User: The target is an ABM domain-containing protein from Allomuricauda nanhaiensis, possibly a single domain of it: MKNRVLLILLSVLVGNLACKKPKTNNTMIIEITKFQLKDGVTEDIFNQASLEFNKNYCSRCEGLVRRHLVKTDNGYMDIFLWKSREHVEKVQETFMQDEDAMKFASMIDTVGFEMKNYEAVGIYNFNN

The starting binder is a nanobody: QVQLVESGGALVQPGGSLRLSCAASGFTLIELVNRWYRQAPGKEREWVAGMMSLLPFVSYEDSVKGRFTISRDDARNTVYLQMNSLKPEDTAVYYCNVMSFGDYWGQGTQVTVSS

A model of the two together, with the target as the first chain:
């Protein structure tokens, strides 16, 4: 019986097709944080810290395409569009040593804080 | 009233290990950003390591990666820096830092790595 030779050849062909590296660099990521401010943090103080965070840290984040800071009924939502998952992950290398990033983060109440990342399956821009 | 007290600095030989502690009072560390900095003679203070509760980040300056480990004991309200494979270039005053609405610093603890 020579079935082992045939099976080996088939597994090599399947292995070659299965060895294609998945590409995640082209998948954009939407990062969404939901939060409330700590007691004693006013909207004016928070808005100023957000401007400095945006100007001095976000502007230097490779792959950060867009940011929307949204006021909600119960707090805030900060929505980031990133070019890739790898760009999002680089934040952990620089965030904690940046003064403006830390000042912004220090105003956020950890109770009820949520952060989720989503793969963007469609991004639609309009020039109306 | 917020207080940070570092301890554990000592004179050690190259290749040795030390564990620094930063005991906090007047607030709970679990809700804050915890950082270690160091300042060598004649140099600017530099960031060494950090951890935070808001985001699941723990990160290290490149020259200490794999040798130093930051950790936190919530029951003792204490942050640690485990320093292994110490080198003469690690000689510095080490500072605990906590970020809340403001920056809070300890007074520092001296680490000396010398033969």
């Amino acid at each position: 019986m020579k079935n082992r030779v045939l099976l080996i050849l088939l597994s090599v062909l399947v292995g070659n097709l299965a060895c294609k590296k998945p590409k995640t660099n082209n998948t954009m990521i939407i990062e969404i944080t939901k939060f409330q401010l700590k007691d004693g943090v006013t909207e004016d103080i928070f808005n100023q810290a957000s401007l400095e965070f945006n100007k001095n840290y976000c502007s230097r984040c490779e792959g950060l395409v867009r940011r929307h800071l949204v006021k909600t009924d119960n707090g805030y939502m900060d929505i980031f569009l990133w070019k890739s998952r790898e760009h999002v992950e680089k934040v952990q290398e620089t965030f904690m040593q940046d003064e403006d990033a830390m000042k912004f983060a220090s105003m956020i109440d950890t109770v009820g804080f949520e952060m989720k990342n989503y793969e963007a399956v469609g991004i639609y821009n309009f020039n109306n | 009233q917020v207080q940070l007290v570092e301890s554990g600095g000592a004179l050690v030989q190259p290749g040795g290990s030390l564990r620094l502690s930063c005991a906090a009072s007047g607030f709970t560390l679990i809700e804050l950003v915890n950082r270690w900095y160091r300042q060598a003679p004649g140099k600017e203070r530099e960031w060494v390591a950090g951890m935070m509760s808001l985001l699941p980040f723990v990160s290290y300056e490149d020259s200490v990666k794999g040798r130093f480990t930051i950790s936190r004991d919530d029951a003792r309200n204490t942050v640690y820096l485990q320093m292994n494979s110490l080198k003469p270039e690690d000689t510095a005053v080490y500072y605990c830092n906590v970020m809340s609405f403001g920056d809070y610093w300890g007074q520092g603890t001296q680490v000396t790595v010398s033969s």

Where do they meet?

Advisor: Mainly along the target's stretch from Q92 to M115, whose helices and loops offer hydrophobic residues such as F95, M96, M102 and F113. All three nanobody CDR loops take part. Numbering is sequential along each chain, not an antibody scheme. Every structure and effect on binding here is a computational prediction, not a measurement.

User: The first step is F57→R in the binder. What happens?

Advisor: F57, in CDR2, rests against the target's V91, Q92, F95 and M96. The mutation is predicted to weaken binding. No reliable pose emerges, plausibly because charged arginine suits this largely hydrophobic patch poorly.

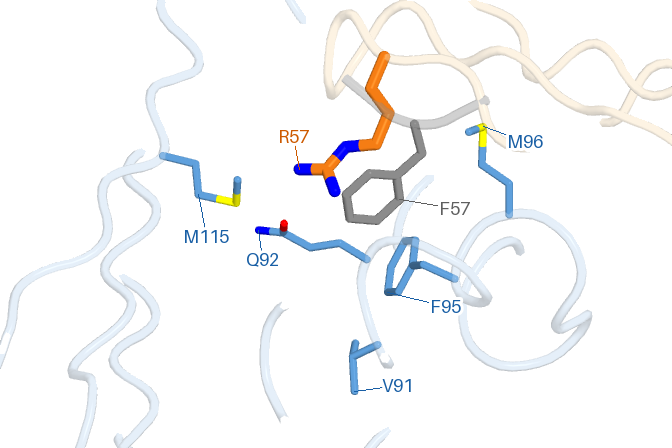
F57→R near the target's V91, Q92, F95 and M96, with the old side chain gray, the new one orange and target residues blue. Dashes in these pictures mark polar contacts in a single prediction; only those that persist from model to model count as bonds in the text.

User: What about G50→N + L55→F?

Advisor: In CDR2, G50 grazes the target's M96, while L55 lies against its F113 and M115. The pair is predicted to destabilize the complex, and the binder's placement becomes uncertain. Both add bulk, so crowding is possible, but neither can be singled out.

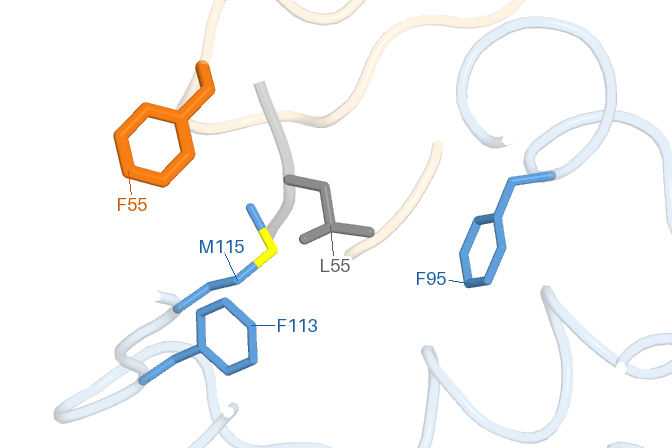
L55→F laid onto the earlier pose, beside the target's F95, F113 and M115.

User: And S59→K?

Advisor: S59, also in CDR2, hydrogen-bonds to the backbone of the target's Q92. Lysine is predicted to be harmful. There is no dependable pose, but a long side chain may not fit where serine approaches the backbone so closely.

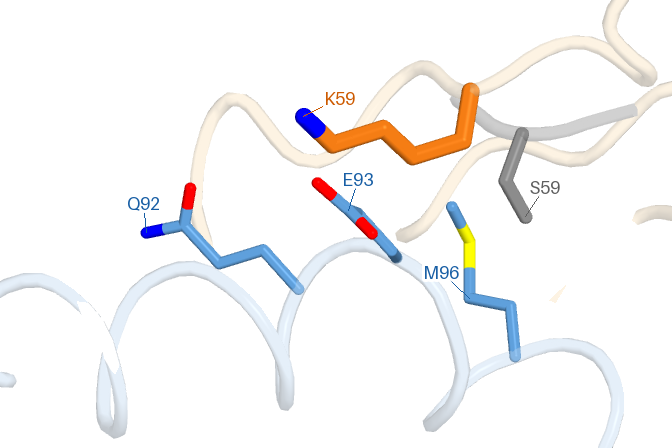
S59→K with the target's Q92, E93 and M96.

User: How does S59→W compare?

Advisor: It replaces the same serine bonded to the target's Q92, and is also predicted to weaken binding, with no convincing pose. Lysine and tryptophan differ chemically but are both large, which suggests limited room.

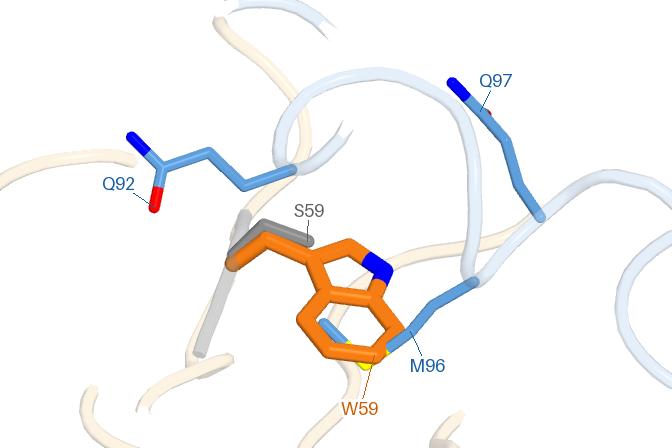
S59→W laid onto the earlier pose, near the target's Q92, M96 and Q97.

User: Next is P56→Y + M99→H.

Advisor: P56 in CDR2 has no consistent target contact, and M99 in CDR3 leans on the target's M102. Together the mutations are predicted to destabilize the complex, leaving the pose unresolved. Losing proline could loosen the loop, or histidine could be too polar a partner for methionine.

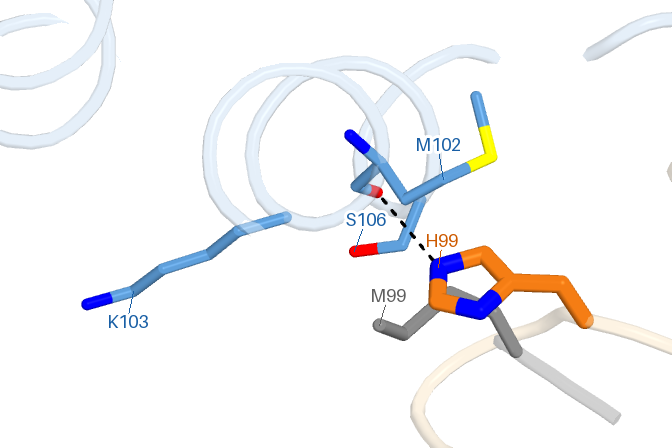
M99→H beside the target's M102, K103 and S106.

User: What does M99→W do?

Advisor: Here the methionine touching the target's M102 changes alone, and this is predicted to strengthen binding. W99 keeps that contact and reaches the target's K103 and S106, so the broad ring probably covers more of the helix. Nearby, the binder's V33 picks up the target's M96 and R35 its M102, although the backbone of the binder's S100 loses a hydrogen bond to the target's S106. This becomes the best design so far.

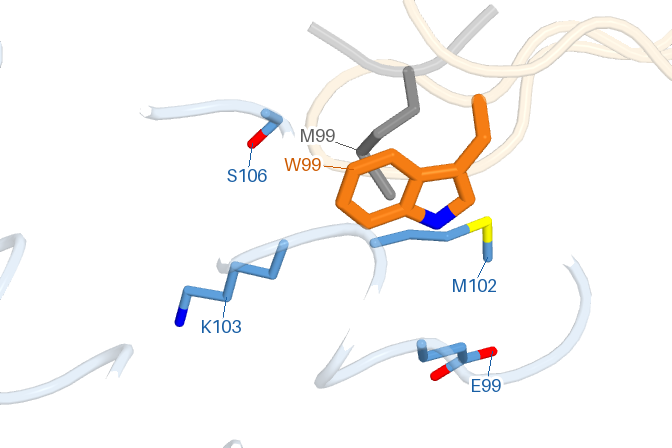
M99→W with the target's E99, M102, K103 and S106.

User: On that design, what about V58→T?

Advisor: V58, in CDR2, only brushes the target's M96. Threonine is predicted to stabilize the complex greatly, and is carried forward. T58 makes no steady target contact, so the effect looks indirect, perhaps a resettling of the loop. The binder's framework K65 gains a salt bridge to the target's E93, and S59 hydrogen-bonds to the target's Q92 backbone. However, the binder's D62 also nears the like-charged E93, and L55 leaves the target's F113 and M115.

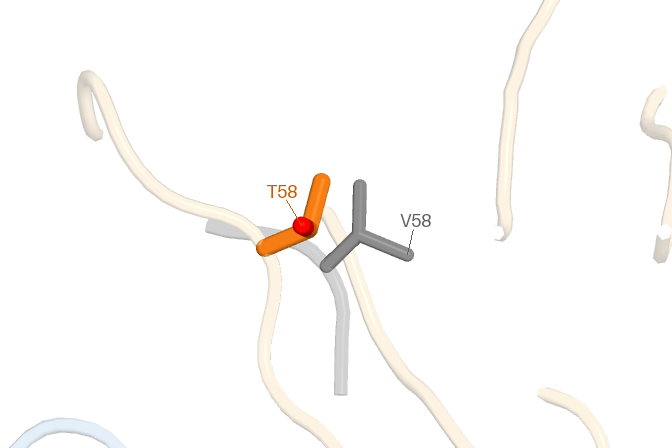
V58→T, with no target residue close enough to be drawn.

User: Then comes L54→Y + F57→R.

Advisor: L54 in CDR2 nestles among the target's A105, I108, T110 and F113, while F57 now lies on its Q92 and M96. The pair is predicted to weaken binding sharply, and no trustworthy pose remains. Arginine already fares poorly alone on the starting design, so tyrosine's share is unclear.

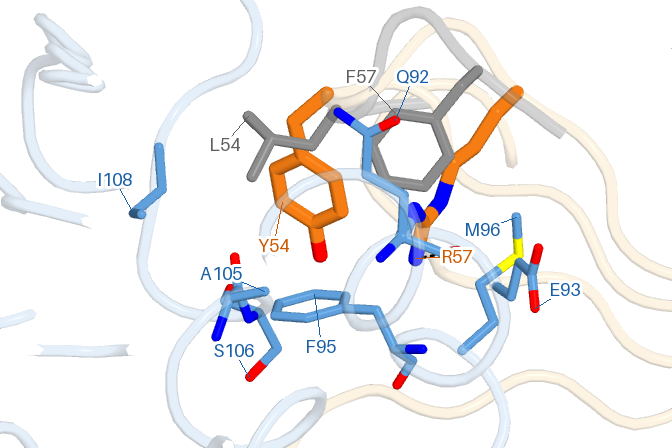
L54→Y + F57→R near the target's Q92, F95, M96, A105 and I108.

User: And L54→D + F101→I?

Advisor: L54 occupies that same pocket, and F101 in CDR3 by now rests on the target's K103. This combination is predicted to be very harmful. With the binder's position uncertain, either a charge in the pocket or the missing ring could be responsible.

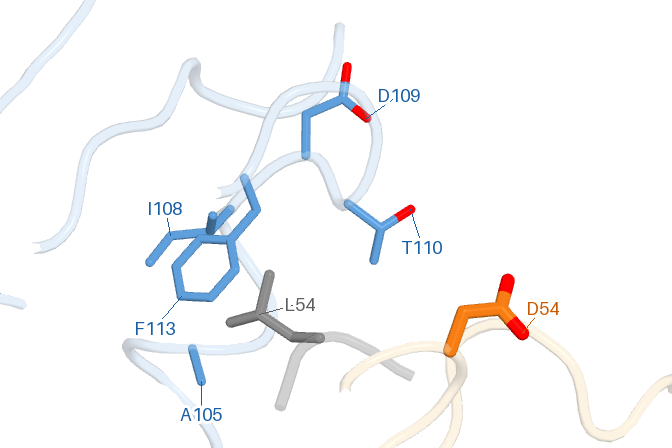
L54→D laid onto the earlier pose, among the target's A105, I108, T110 and F113.

User: What if L54→D comes alone?

Advisor: Only the leucine against the target's A105, I108, T110 and F113 changes, and this is predicted to destabilize the complex severely. Again the pose is unsettled. Burying a carboxylate among mostly nonpolar residues is probably costly, and could account for the previous step without F101→I.

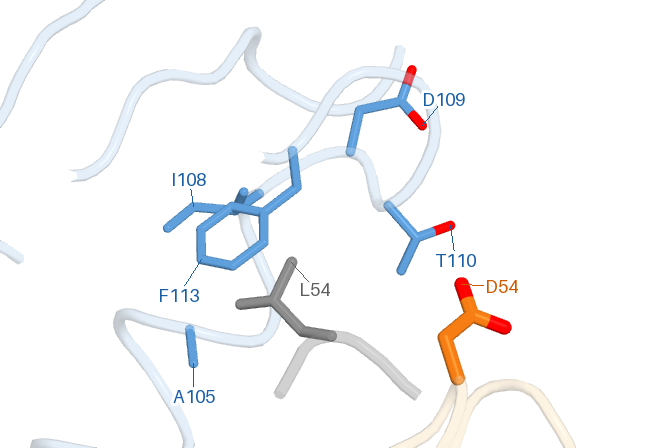
L54→D alone, laid onto the earlier pose by the target's A105, I108, D109 and F113.

User: How about P56→M + F57→H?

Advisor: In the best design so far, P56 touches the target's M115, and F57 its Q92 and M96. The mutations are predicted to weaken binding greatly, with no credible pose. The loop loses a rigid residue and gains a more polar ring, and either might matter.

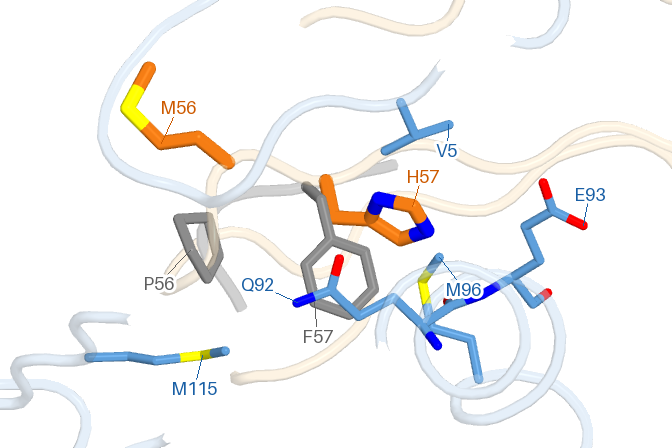
P56→M + F57→H near the target's Q92, M96 and M115.

User: What happens with R35→K?

Advisor: R35, in CDR1, hydrogen-bonds to the backbone of the target's M96 and lies against its M102. Lysine is predicted to be very harmful, and the binder finds no clear placement. The charge is unchanged, so arginine's reach and flat, hydrogen-bonding guanidinium group are likely what count.

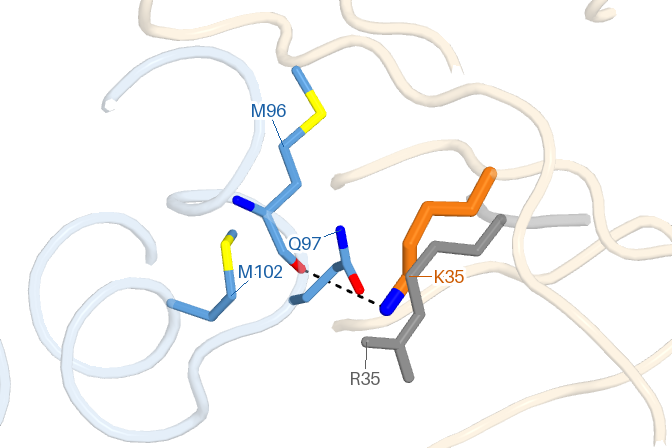
R35→K with the target's M96, Q97 and M102.

User: Next, S59→A + S100→D?

Advisor: S59 has its hydrogen bond to the target's Q92 backbone, while S100 in CDR3 has no lasting target contact. The pair is predicted to be helpful, making it the best design so far. A59 just skims the target's Q92 and M96, and D100 has no steady partner. The contacts don't explain the gain, and neither mutation can take the credit, but the hydrogen bond appears dispensable with a small residue at 59.

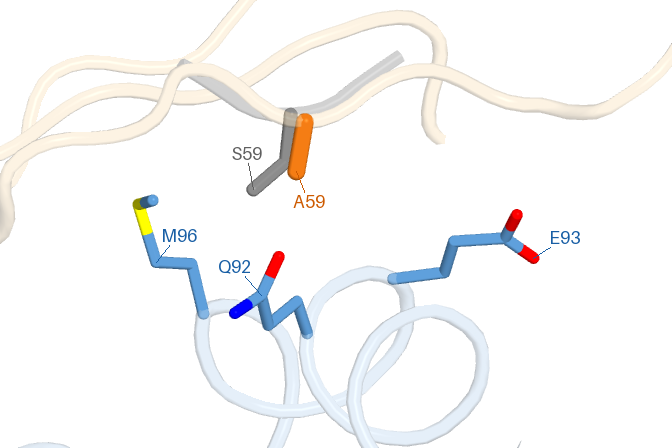
S59→A beside the target's Q92, E93 and M96.

User: From there, what does F57→S do?

Advisor: F57 still covers the target's Q92 and M96, and serine is predicted to destabilize the complex. S57 hardly reaches M96. The binder's M52 shifts onto the target's F95 and L55 onto its F113, while V33 loses the target's M96. This rearrangement apparently cannot make up for the ring.

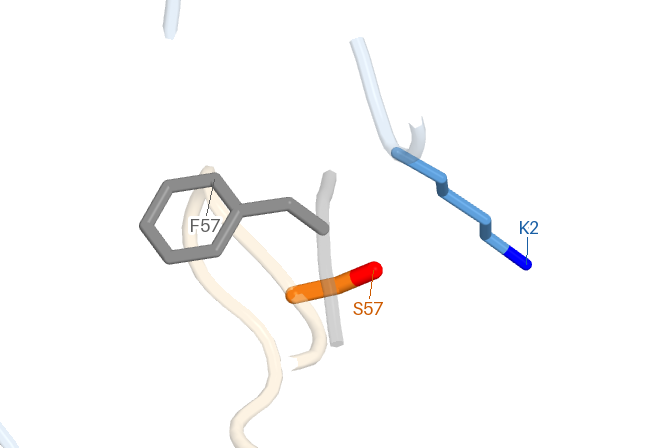
F57→S, with the old binder laid onto the new pose and the target's K2 drawn.

User: And S53→P + F57→S?

Advisor: S53, in CDR2, lightly touches the target's T110, and F57 sits on its Q92 and M96. This pair is predicted to weaken binding substantially. P53 settles against T110, but S57 again only grazes M96. The drop exceeds that for F57→S alone, suggesting that proline adds a cost, perhaps by constraining the loop.

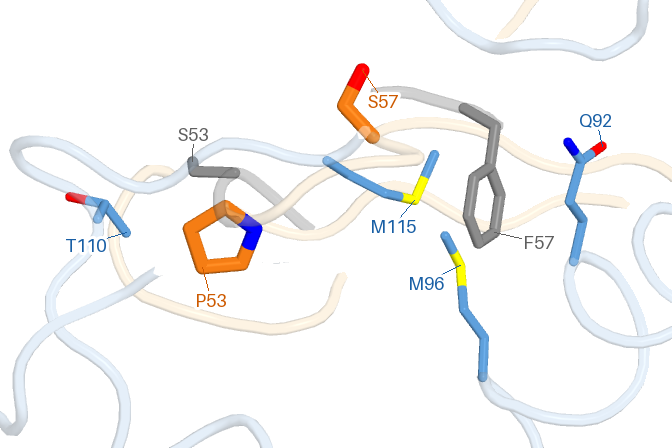
S53→P + F57→S with the target's Q92, M96, T110 and M115.

User: What about D103→E?

Advisor: The binder's D103, in CDR3, sits near the target's E99, another negative charge. Glutamate is predicted to destabilize the complex strongly. The like charges remain close, while the binder's K65 loses its salt bridge to the target's E93 and F101 leaves the target's K103. Despite new contacts elsewhere, the longer acid may push the binder into a poorer position.

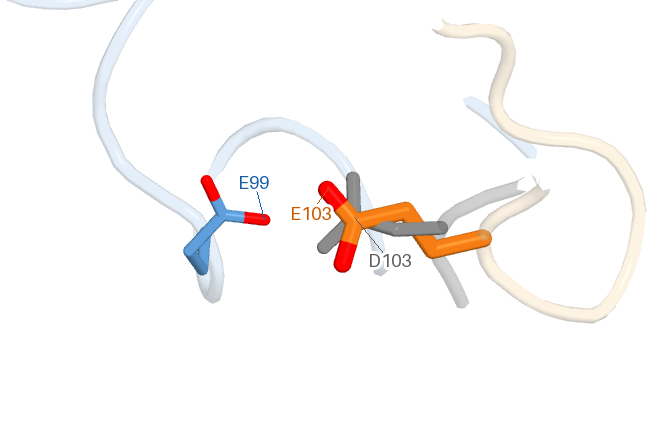
D103→E near the target's E99, with the old binder laid onto the new pose.

User: How does F57→K fare?

Advisor: Replacing the ring on the target's Q92 and M96 with lysine is predicted to be harmful. K57 forms a salt bridge with the target's E89 but gives up the ring's packing. As with arginine and serine, the likely problem is lost hydrophobic contact.

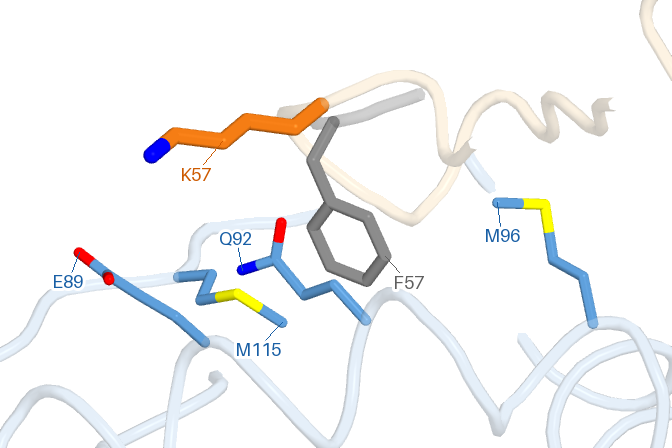
F57→K with the target's E89, Q92, M96 and M115.

User: And V33→I + F101→V?

Advisor: V33, in CDR1, touches the target's M96 and M102, and F101 rests on its K103. The combination is predicted to weaken binding greatly. I33 keeps only M102, and V101 has no regular target contact. Both lose packing, so either could be the cause.

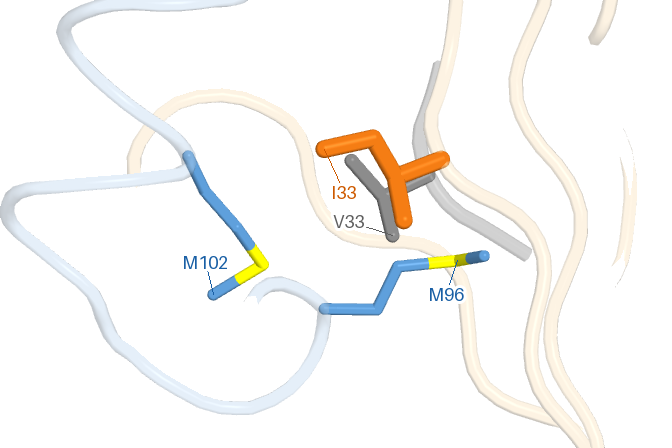
V33→I beside the target's M96 and M102.

User: Which design is best overall?

Advisor: The one carrying V58→T + S59→A + M99→W + S100→D, which is predicted to bind far more strongly than the start, with a confidently modelled interface: QVQLVESGGALVQPGGSLRLSCAASGFTLIELVNRWYRQAPGKEREWVAGMMSLLPFTAYEDSVKGRFTISRDDARNTVYLQMNSLKPEDTAVYYCNVWDFGDYWGQGTQVTVSS

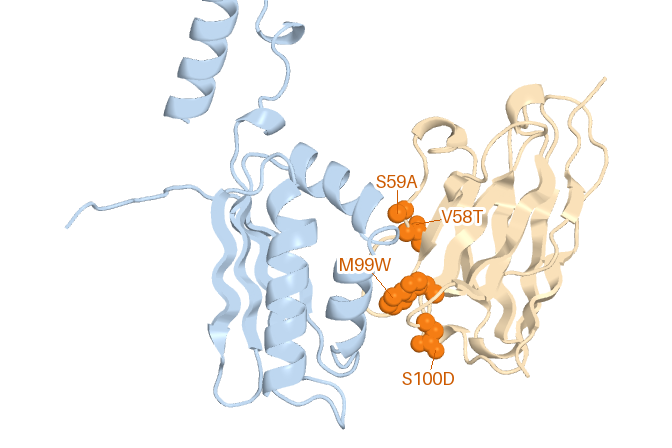
The whole final complex, with the target pale blue, the binder pale orange and side chains that differ from the start as orange spheres.

User: So what does this target want from a binder?

Advisor: The predictions favor hydrophobic coverage around the target's M96 and M102, anchored by the binder's R35 hydrogen-bonding to the M96 backbone. They favor leucine at binder position 54 for the target's A105, I108, T110 and F113, phenylalanine at 57 for its Q92 and M96, and tryptophan at 99 along its M102 and K103. The binder's V33, M52, L55, P56 and F101 add packing, though none is tested alone. At the edge, the predictions favor threonine at 58, a small residue at 59, and a pose that pairs the binder's K65 with the target's E93.

They disfavor a negative charge at binder position 54, charged or small polar residues at 57, and bulk at 59. Even the conservative R35→K and D103→E are predicted to be very harmful, so side-chain length and shape appear to matter as well as charge.